# Substitutions in a nanobody directed at an ABM domain protein

The target was an ABM domain-containing protein from Comamonadaceae.

Target sequence: MRAVMVRYRVKPEMAAENERLVRAVYAELQAVKPAGLSYQTHKLADGVSFVHVAMYGDGVLESPLPGLTAFKAFTADIKARCDELPVTQELQPIGFFSSLS

Starting nanobody, numbered sequentially along the chain: QVQLVESGGGSVQAGGSLRLSCAASGYTSSLRSMGWFRQAPGKEREGVAALGTRTGNTYYADSVKGRFTVSLDNAKNTVYLQMNSLKPEDTALYYCAAQDPFQWNPLDDVFYKYWGQGTQVTVSA

A model of the two together, with the target as the first chain:
């Protein structure tokens, strides 16, 4: 199992647009339900920083995210929306639990 | 460490073709994407074409779709960019790039870890 975190900060005037684009990604994920992916996006308390965490199952050779139409739209102009460009950090999974329903 | 070496650049008249090669060496077994980027004088570096090394999926900038083809020779750890119907606006320094497994946008240079030194392509009118 592999995990990755991506963190970035958007310009304040772009925060609503960034969130709209991310919400479209989640709408597409609900429809497509790609196998072997766990994905979360959080906005930090400053209202302009975002953290994405993805986990991929052992059989997943490439992320399915870049193939999604909404994900292409979300990432197309991400550099122009940012005050701090995306930084990717590889994570070692050491636990996962959820009882949210 | 991964080293990338580009070759195949040169000068050509508009409408011509060139084939770029990028040989990867070192610890290449962890790489999952390789791509081609270009930078013309006074412009930002832009993604041209990329491919997933494990899946064979390909990605192209709109400006090159139908004209450029990216391919991989796994046995040689070499990625190619076949450039057909070249235009003067394709004139740029072309870079090969590679990343380990975590790509969001295969054509965005911020996600690529390893870079070659570039090979010049010049297309005259």
């Amino acid at each position: 199992m592999r995990a990755v975190m991506v963190r970035y900060r958007v310009k304040p005037e772009m925060a609503a647009e960034n969130e709209r684009l991310v919400r479209a990604v989640y709408a597409e994920l609900q429809a497509v339900k790609p196998a072997g992916l766990s994905y979360q996006t959080h906005k930090l308390a400053d209202g302009v920083s975002f953290v994405h965490v993805a986990m991929y199952g052992d059989g997943v050779l490439e992320s399915p995210l870049p193939g999604l139409t909404a994900f292409k739209a979300f990432t197309a102009d991400i550099k122009a929306r940012c005050d701090e460009l995306p930084v990717t950090q590889e994570l070692q999974p050491i636990g996962f639990f959820s009882s949210l329903s | 460490q991964v080293q990338l070496v580009e070759s195949g650049g040169g000068s050509v008249q508009a409408g011509g073709s060139l084939r770029l090669s990028c040989a990867a060496s070192g610890y290449t077994s962890s790489l999952r994407s390789m791509g081609w980027f270009r930078q013309a004088p006074g412009k930002e570096r832009e993604g041209v074409a990329a491919l997933g090394t494990r899946t064979g999926n390909t990605y192209y900038a709109d400006s090159v779709k139908g004209r450029f083809t990216v391919s991989l020779d796994n046995a040689k750890n070499t990625v190619y960019l076949q450039m057909n119907s070249l235009k003067p606006e394709d004139t740029a320094l072309y870079y090969c790039a590679a990343q380990d497994p975590f790509q969001w946008n295969p054509l965005d240079d911020v996600f690529y870890k390893y870079w070659g030194q570039g090979t010049q392509v010049t297309v005259s009118a």

All structures and effects on binding described here were predicted by computation, and none was measured.

## 1. Position 102

Modelled in complex with the target, the variant changing CDR3 phenylalanine 102 to isoleucine seemed no different as a binder. The ring had rested on target Val4, whereas isoleucine lay against target Tyr56 and Ser63, and binder Asp108 lost its salt bridge to target Lys79. One hydrophobic contact apparently replaced another, and the starting design remained the parent.

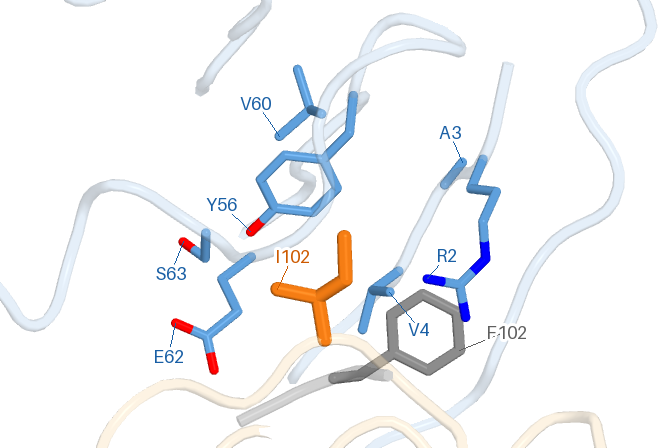
Phenylalanine 102 to isoleucine near target Val4, Tyr56 and Ser63, with the old side chain gray, the new one orange and target residues blue. The close-ups each come from a single predicted structure, whose polar contacts are dashed; a bond that most other predictions lack is treated as absent in the text.

## 2. Position 108

Against the parent, changing CDR3 aspartate 108 to glutamate was predicted to give a better binder. The longer acid gave up the salt bridge to target Lys79 and only grazed the helix carrying it. Binder Asn105, however, gained a hydrogen bond to target Thr75, so the benefit may have come from a resettling of the loop. This candidate became the parent.

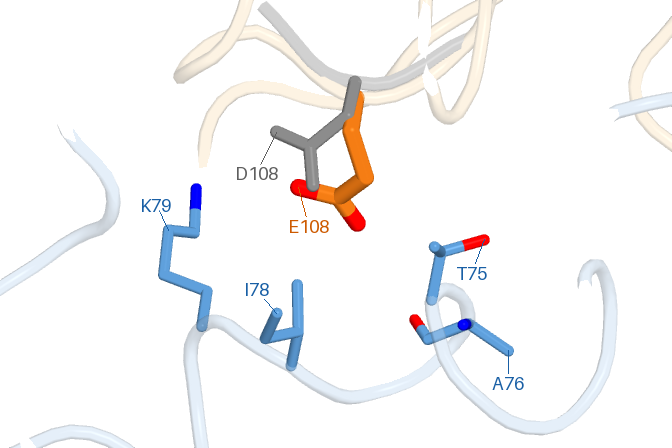
Aspartate 108 to glutamate, with target Thr75, Ala76 and Lys79.

## 3. Positions 32 and 110

With CDR1 arginine 32 changed to isoleucine and CDR3 valine 110 to tryptophan, the nanobody was expected to bind less tightly. Isoleucine removed a like-charge pairing with target Arg2 but made little contact itself. Tryptophan kept valine's contacts with target Lys79 and Pro86 while exchanging Leu85 for Ile78, and binder Trp104 shifted away from target Tyr8 and Phe74. Either substitution could have been responsible.

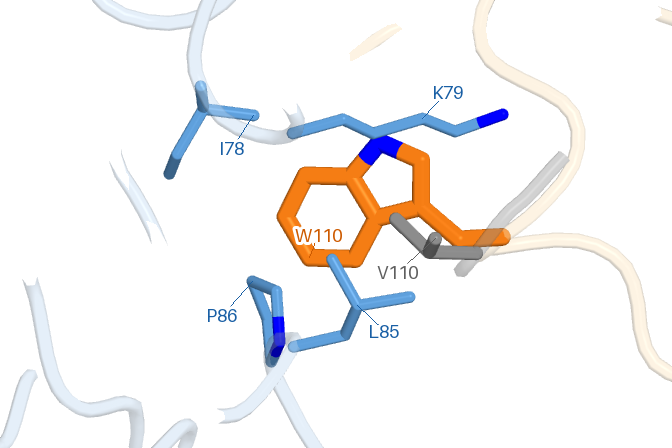
Valine 110 to tryptophan, with target Ile78, Lys79, Leu85 and Pro86.

## 4. Positions 57 and 109

The candidate changing CDR2 asparagine 57 to valine and CDR3 aspartate 109 to leucine was predicted to engage the target far less tightly than the parent. It could not be placed reliably on the target. Asparagine had hydrogen-bonded to target Glu62 and aspartate had paired with target Lys79. Hydrocarbon side chains can do neither, although the cost of each substitution was not separated.

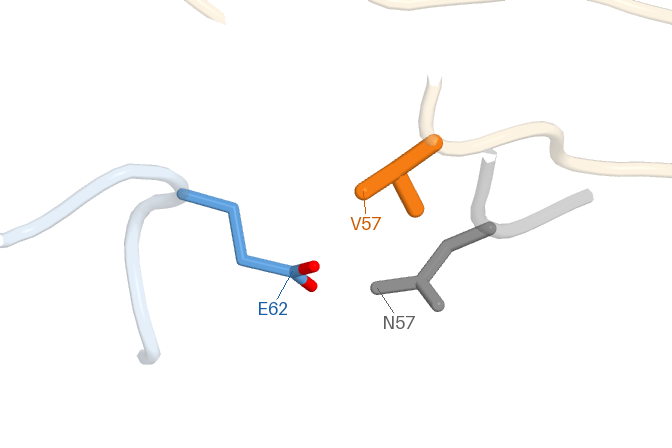
Asparagine 57 to valine, with target Glu62.

## 5. Position 105

For CDR3 asparagine 105 to leucine, the computed consequence for complex formation was a loss. Leucine still touched target Thr75 but could not reproduce the amide's hydrogen bond, and binder Trp104 and Val110 also shed contacts. Since the side chains are similar in size, polarity was probably what mattered.

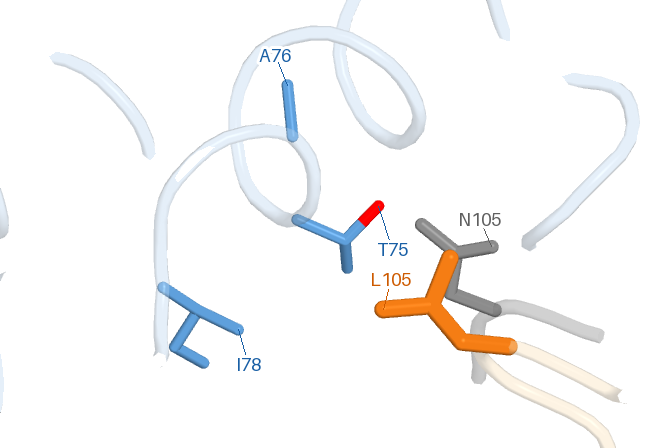
Asparagine 105 to leucine, with target Thr75, Ala76 and Ile78.

## 6. Position 101

The variant changing CDR3 proline 101 to leucine appeared, as modelled, to be a much stronger binder. Proline had contacted target Val4 and Thr88, while leucine lay along the target strand from Thr88 to Glu90. Binder Arg32 gained a hydrogen bond to the backbone of target Leu61, and binder Trp104 moved towards target Val4 and Tyr39. Removing the proline ring may have freed the loop to fit better. The substitution was carried forward with Glu108.

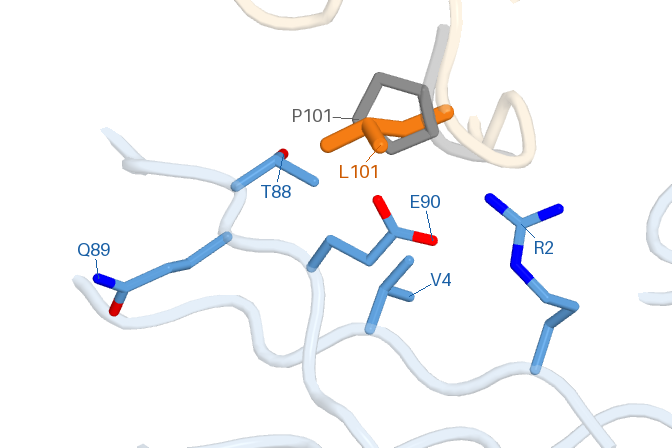
Proline 101 to leucine, with target Val4, Thr88, Gln89 and Glu90.

## 7. Position 102

Changing phenylalanine 102 to tyrosine was predicted to leave binding about level with the new parent. Both rings lay among target Arg2, Tyr56, Val60, Glu62 and Ser63, and the hydroxyl added a hydrogen bond to the backbone of target Val60. That bond perhaps only repaid the cost of taking the hydroxyl out of water. The parent was retained.

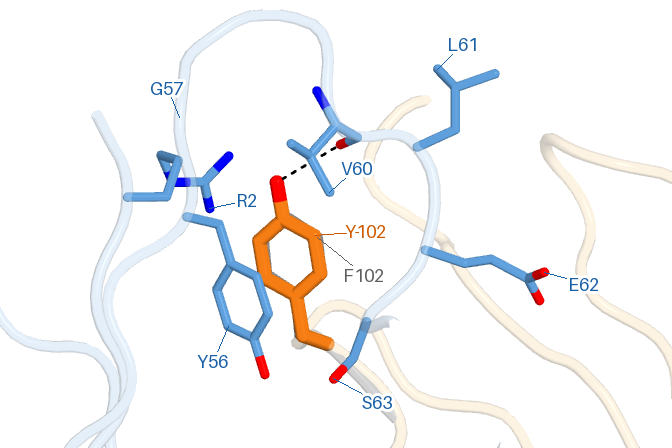
Phenylalanine 102 to tyrosine, with target Arg2, Tyr56, Val60, Glu62 and Ser63.

## 8. Position 111

With CDR3 phenylalanine 111 changed to isoleucine, much weaker binding was expected. The ring had pressed against target Thr75, but isoleucine merely brushed target Thr88. Binder Trp104 also lost target Val4, Tyr39 and His52 while gaining other neighbours. The ring may therefore have both covered the target helix and braced the loop.

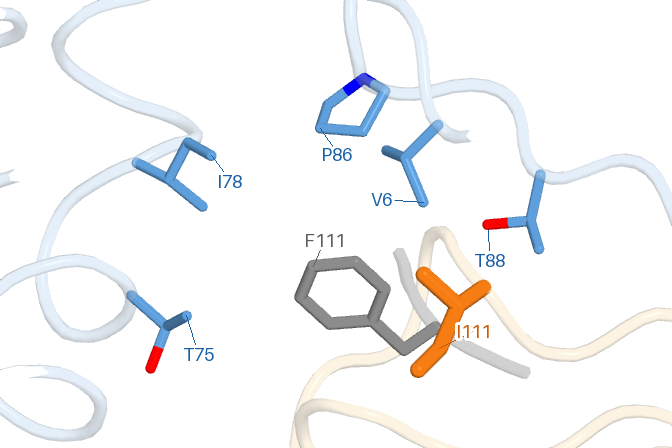
Phenylalanine 111 to isoleucine, with target Thr75, Ile78, Pro86 and Thr88.

## 9. Position 110

The candidate changing valine 110 to glycine was predicted to hold the target far less tightly than the parent. Valine had fitted against target Lys79, Leu85 and Pro86, whereas glycine scarcely reached the surface. Removing the side chain probably uncovered this largely nonpolar patch and made the loop more flexible.

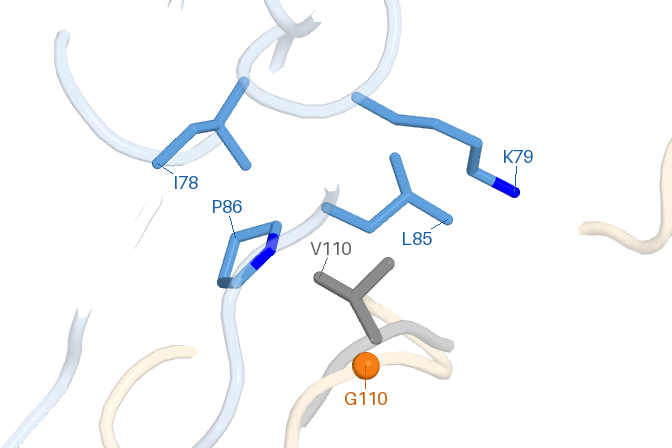
Valine 110 to glycine, with target Lys79, Leu85 and Pro86.

## 10. Position 55

For CDR2 threonine 55 to histidine, the modelled effect on association was a loss. Histidine preserved the hydrogen bond to target Glu62 but lost threonine's contact with target Leu61. The hydrogen bond alone was apparently insufficient, and the larger ring may have fitted less closely.

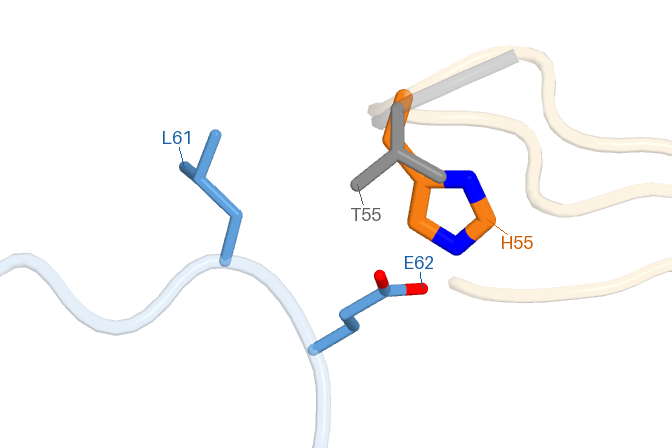
Threonine 55 to histidine, with target Leu61 and Glu62.

## 11. Position 55

The variant changing threonine 55 to phenylalanine also seemed a weaker binder when modelled. It kept contact with target Leu61 and Glu62 but lacked the hydrogen bond, and binder Glu108 came close to the like-charged target Asp77. Together with the histidine result, this suggested that threonine suited the site by combining compact packing with a hydroxyl.

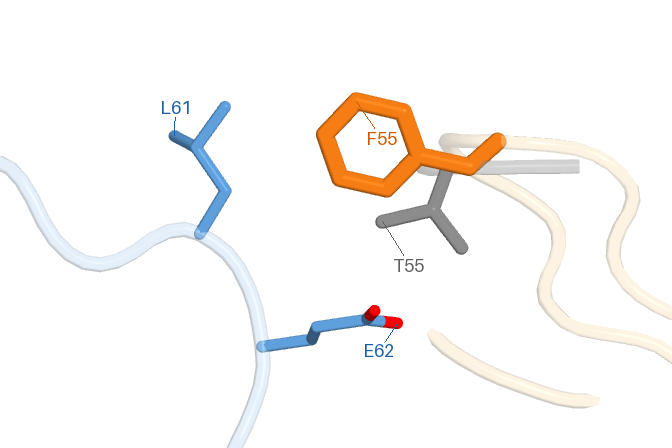
Threonine 55 to phenylalanine, with target Leu61 and Glu62.

## 12. Positions 108 and 110

Relative to the parent, changing glutamate 108 to proline and valine 110 to phenylalanine was predicted to give a much poorer binder. Proline lost the contact with target Ala76, while phenylalanine added target Ile78 to valine's partners. Binder Glu44 gained a salt bridge to target Lys79, but binder Leu101 and Trp104 lost some of their contacts. Either backbone restriction or added bulk could have distorted the loop.

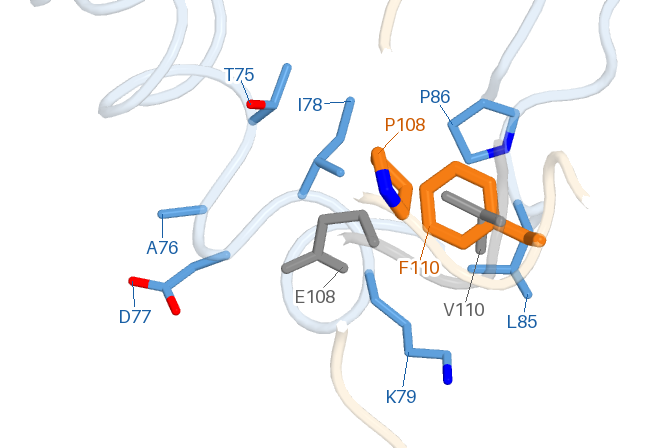
Glutamate 108 to proline and valine 110 to phenylalanine, with target Ala76, Ile78, Lys79, Leu85 and Pro86.

## 13. Position 32

With arginine 32 changed to phenylalanine, the nanobody was expected to bind about as tightly as the parent. The ring lay against target Arg2, removing a repulsion but also the hydrogen bond to the backbone of target Leu61. Binder Arg54 then approached target Arg2, so the repulsion may simply have moved. The substitution was not kept.

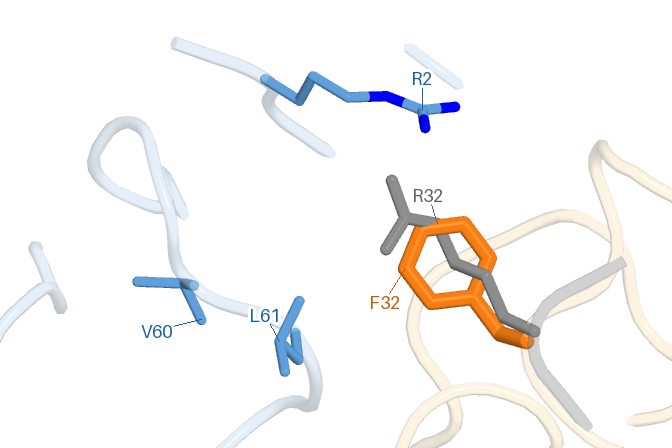
Arginine 32 to phenylalanine, with target Arg2, Val60 and Leu61.

## 14. Position 102

The candidate changing phenylalanine 102 to proline was predicted to engage the target about as tightly as the parent. Of the ring's partners, only target Tyr56 remained, although binder Asp100 gained a backbone hydrogen bond with target Arg2 and binder Leu101 reached target Val4. Extensive aromatic packing at this position thus appeared dispensable. The parent was unchanged.

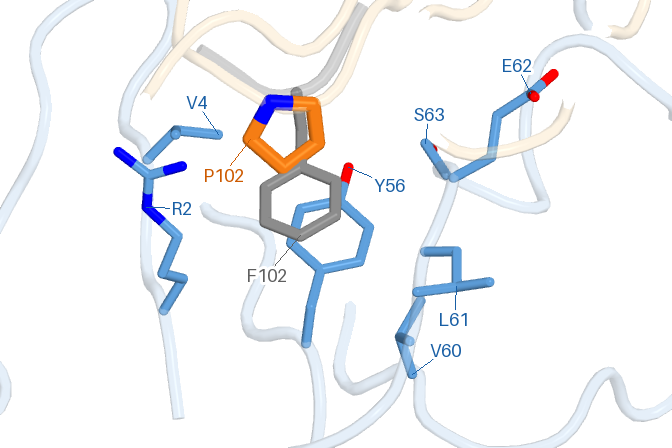
Phenylalanine 102 to proline, with target Arg2, Val4 and Tyr56.

## 15. Positions 101 and 108

For leucine 101 to tryptophan together with glutamate 108 to phenylalanine, the computed result was a large loss in binding. The nanobody shifted on the target, and tryptophan left the target's Thr88 to Glu90 strand for the site around Arg2 and Tyr56, displacing binder Phe102. Phenylalanine 108 lay against target Ile78, Lys79 and Pro86 instead of Ala76. One or both rings were probably too large for the original arrangement.

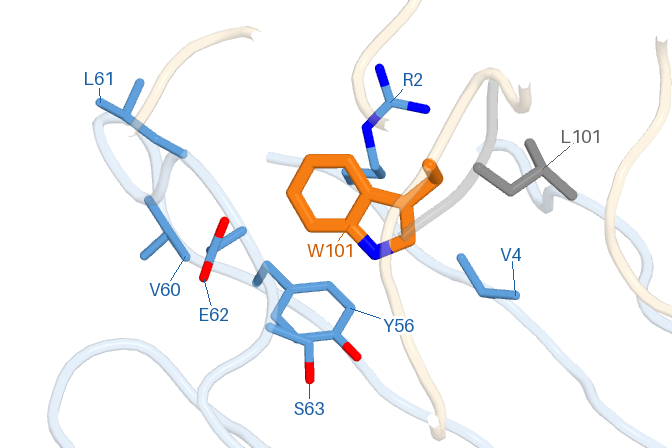
Leucine 101 to tryptophan, with target Arg2, Tyr56, Val60, Leu61 and Glu62.

## 16. Position 105

As modelled, the variant changing asparagine 105 to arginine seemed no different as a binder and was not kept. Arginine maintained the hydrogen bond to target Thr75 and added one to the backbone of target Lys72. Binder Glu108 paired with target Lys79, but losses at binder Trp104 may have offset these gains. Set beside leucine, the result supported a preference for a hydrogen-bonding side chain.

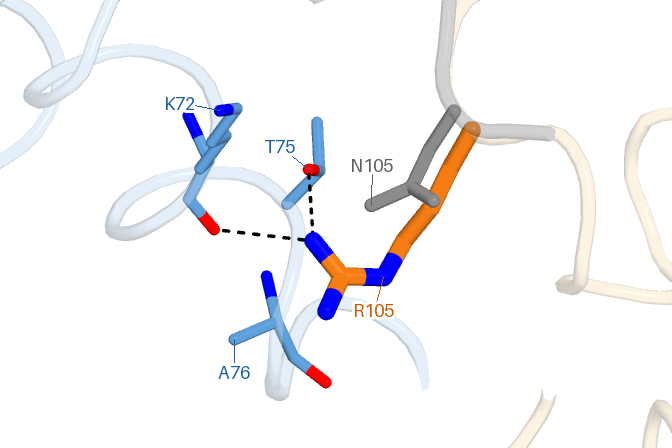
Asparagine 105 to arginine, with target Lys72, Thr75 and Ala76.

## 17. Position 101

Changing leucine 101 to valine was predicted to leave binding essentially unchanged, and leucine was retained. Valine touched only target Glu90, and binder Arg32 lost its hydrogen bond to target Leu61. Leucine's earlier advantage therefore probably owed more to replacing proline with an aliphatic residue than to those additional contacts.

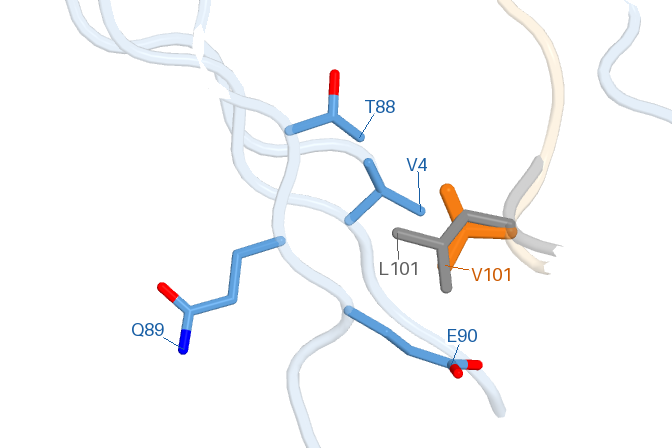
Leucine 101 to valine, with target Thr88, Gln89 and Glu90.

## 18. Positions 102 and 106

With phenylalanine 102 changed to aspartate and CDR3 proline 106 to tyrosine, the nanobody was expected to bind more tightly. Aspartate formed a salt bridge with target Arg2 while keeping contact with Tyr56 and Ser63. Proline had only skimmed target Pro66, whereas tyrosine rested against it and hydrogen-bonded to target Glu62. Both substitutions offered complementary chemistry, but neither was tested alone. Both were kept.

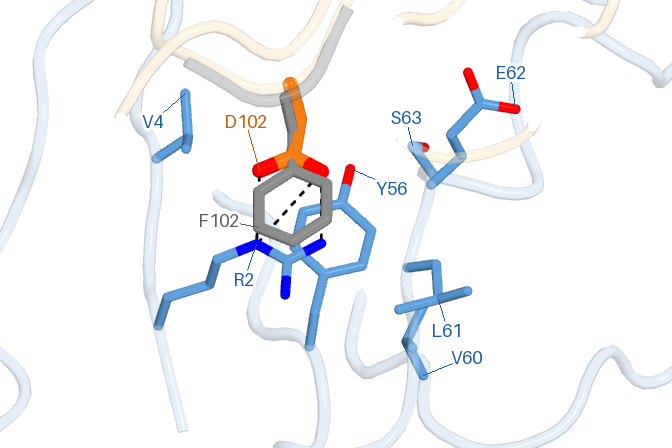
Phenylalanine 102 to aspartate, with target Arg2, Tyr56 and Ser63.

## The resulting design and the target's preferences

This last candidate was the best overall, combining Leu101, Asp102, Tyr106 and Glu108. Its interface was modelled with confidence, and it was predicted to bind far better than the starting nanobody.

Final sequence: QVQLVESGGGSVQAGGSLRLSCAASGYTSSLRSMGWFRQAPGKEREGVAALGTRTGNTYYADSVKGRFTVSLDNAKNTVYLQMNSLKPEDTALYYCAAQDLDQWNYLEDVFYKYWGQGTQVTVSA

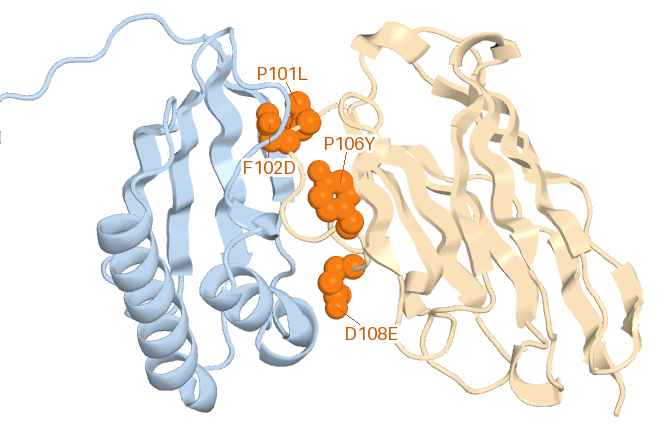
The final complex, with the target pale blue, the binder pale orange and side chains differing from the start as orange spheres.

The predictions favored an interface carried mainly by CDR3. Binder Trp104, which was never substituted, lay between target strand residues Val6, Tyr8 and His52 and helix residues Phe71, Phe74 and Thr75. Around it, the preferred binder side chains were an aromatic ring at 111, a compact hydrophobic group at 110, and leucine or valine at 101.

The favored polar contacts were threonine at binder position 55 facing target Glu62 and a hydrogen-bonding residue at 105 facing target Thr75. Glutamate was preferred to aspartate at 108, while Asp102 and Tyr106 were supported only as a pair. Binder positions 32 and 102 tolerated markedly different side chains.

The predictions argued against proline at binder position 101, leucine at 105, glycine at 110, isoleucine at 111 and rings at 55, and against removing the polar groups of binder Asn57 and Asp109 together. Large aromatics at 101, 108 or 110 also warranted caution, since every candidate carrying one was predicted to bind more weakly, though always alongside a second substitution.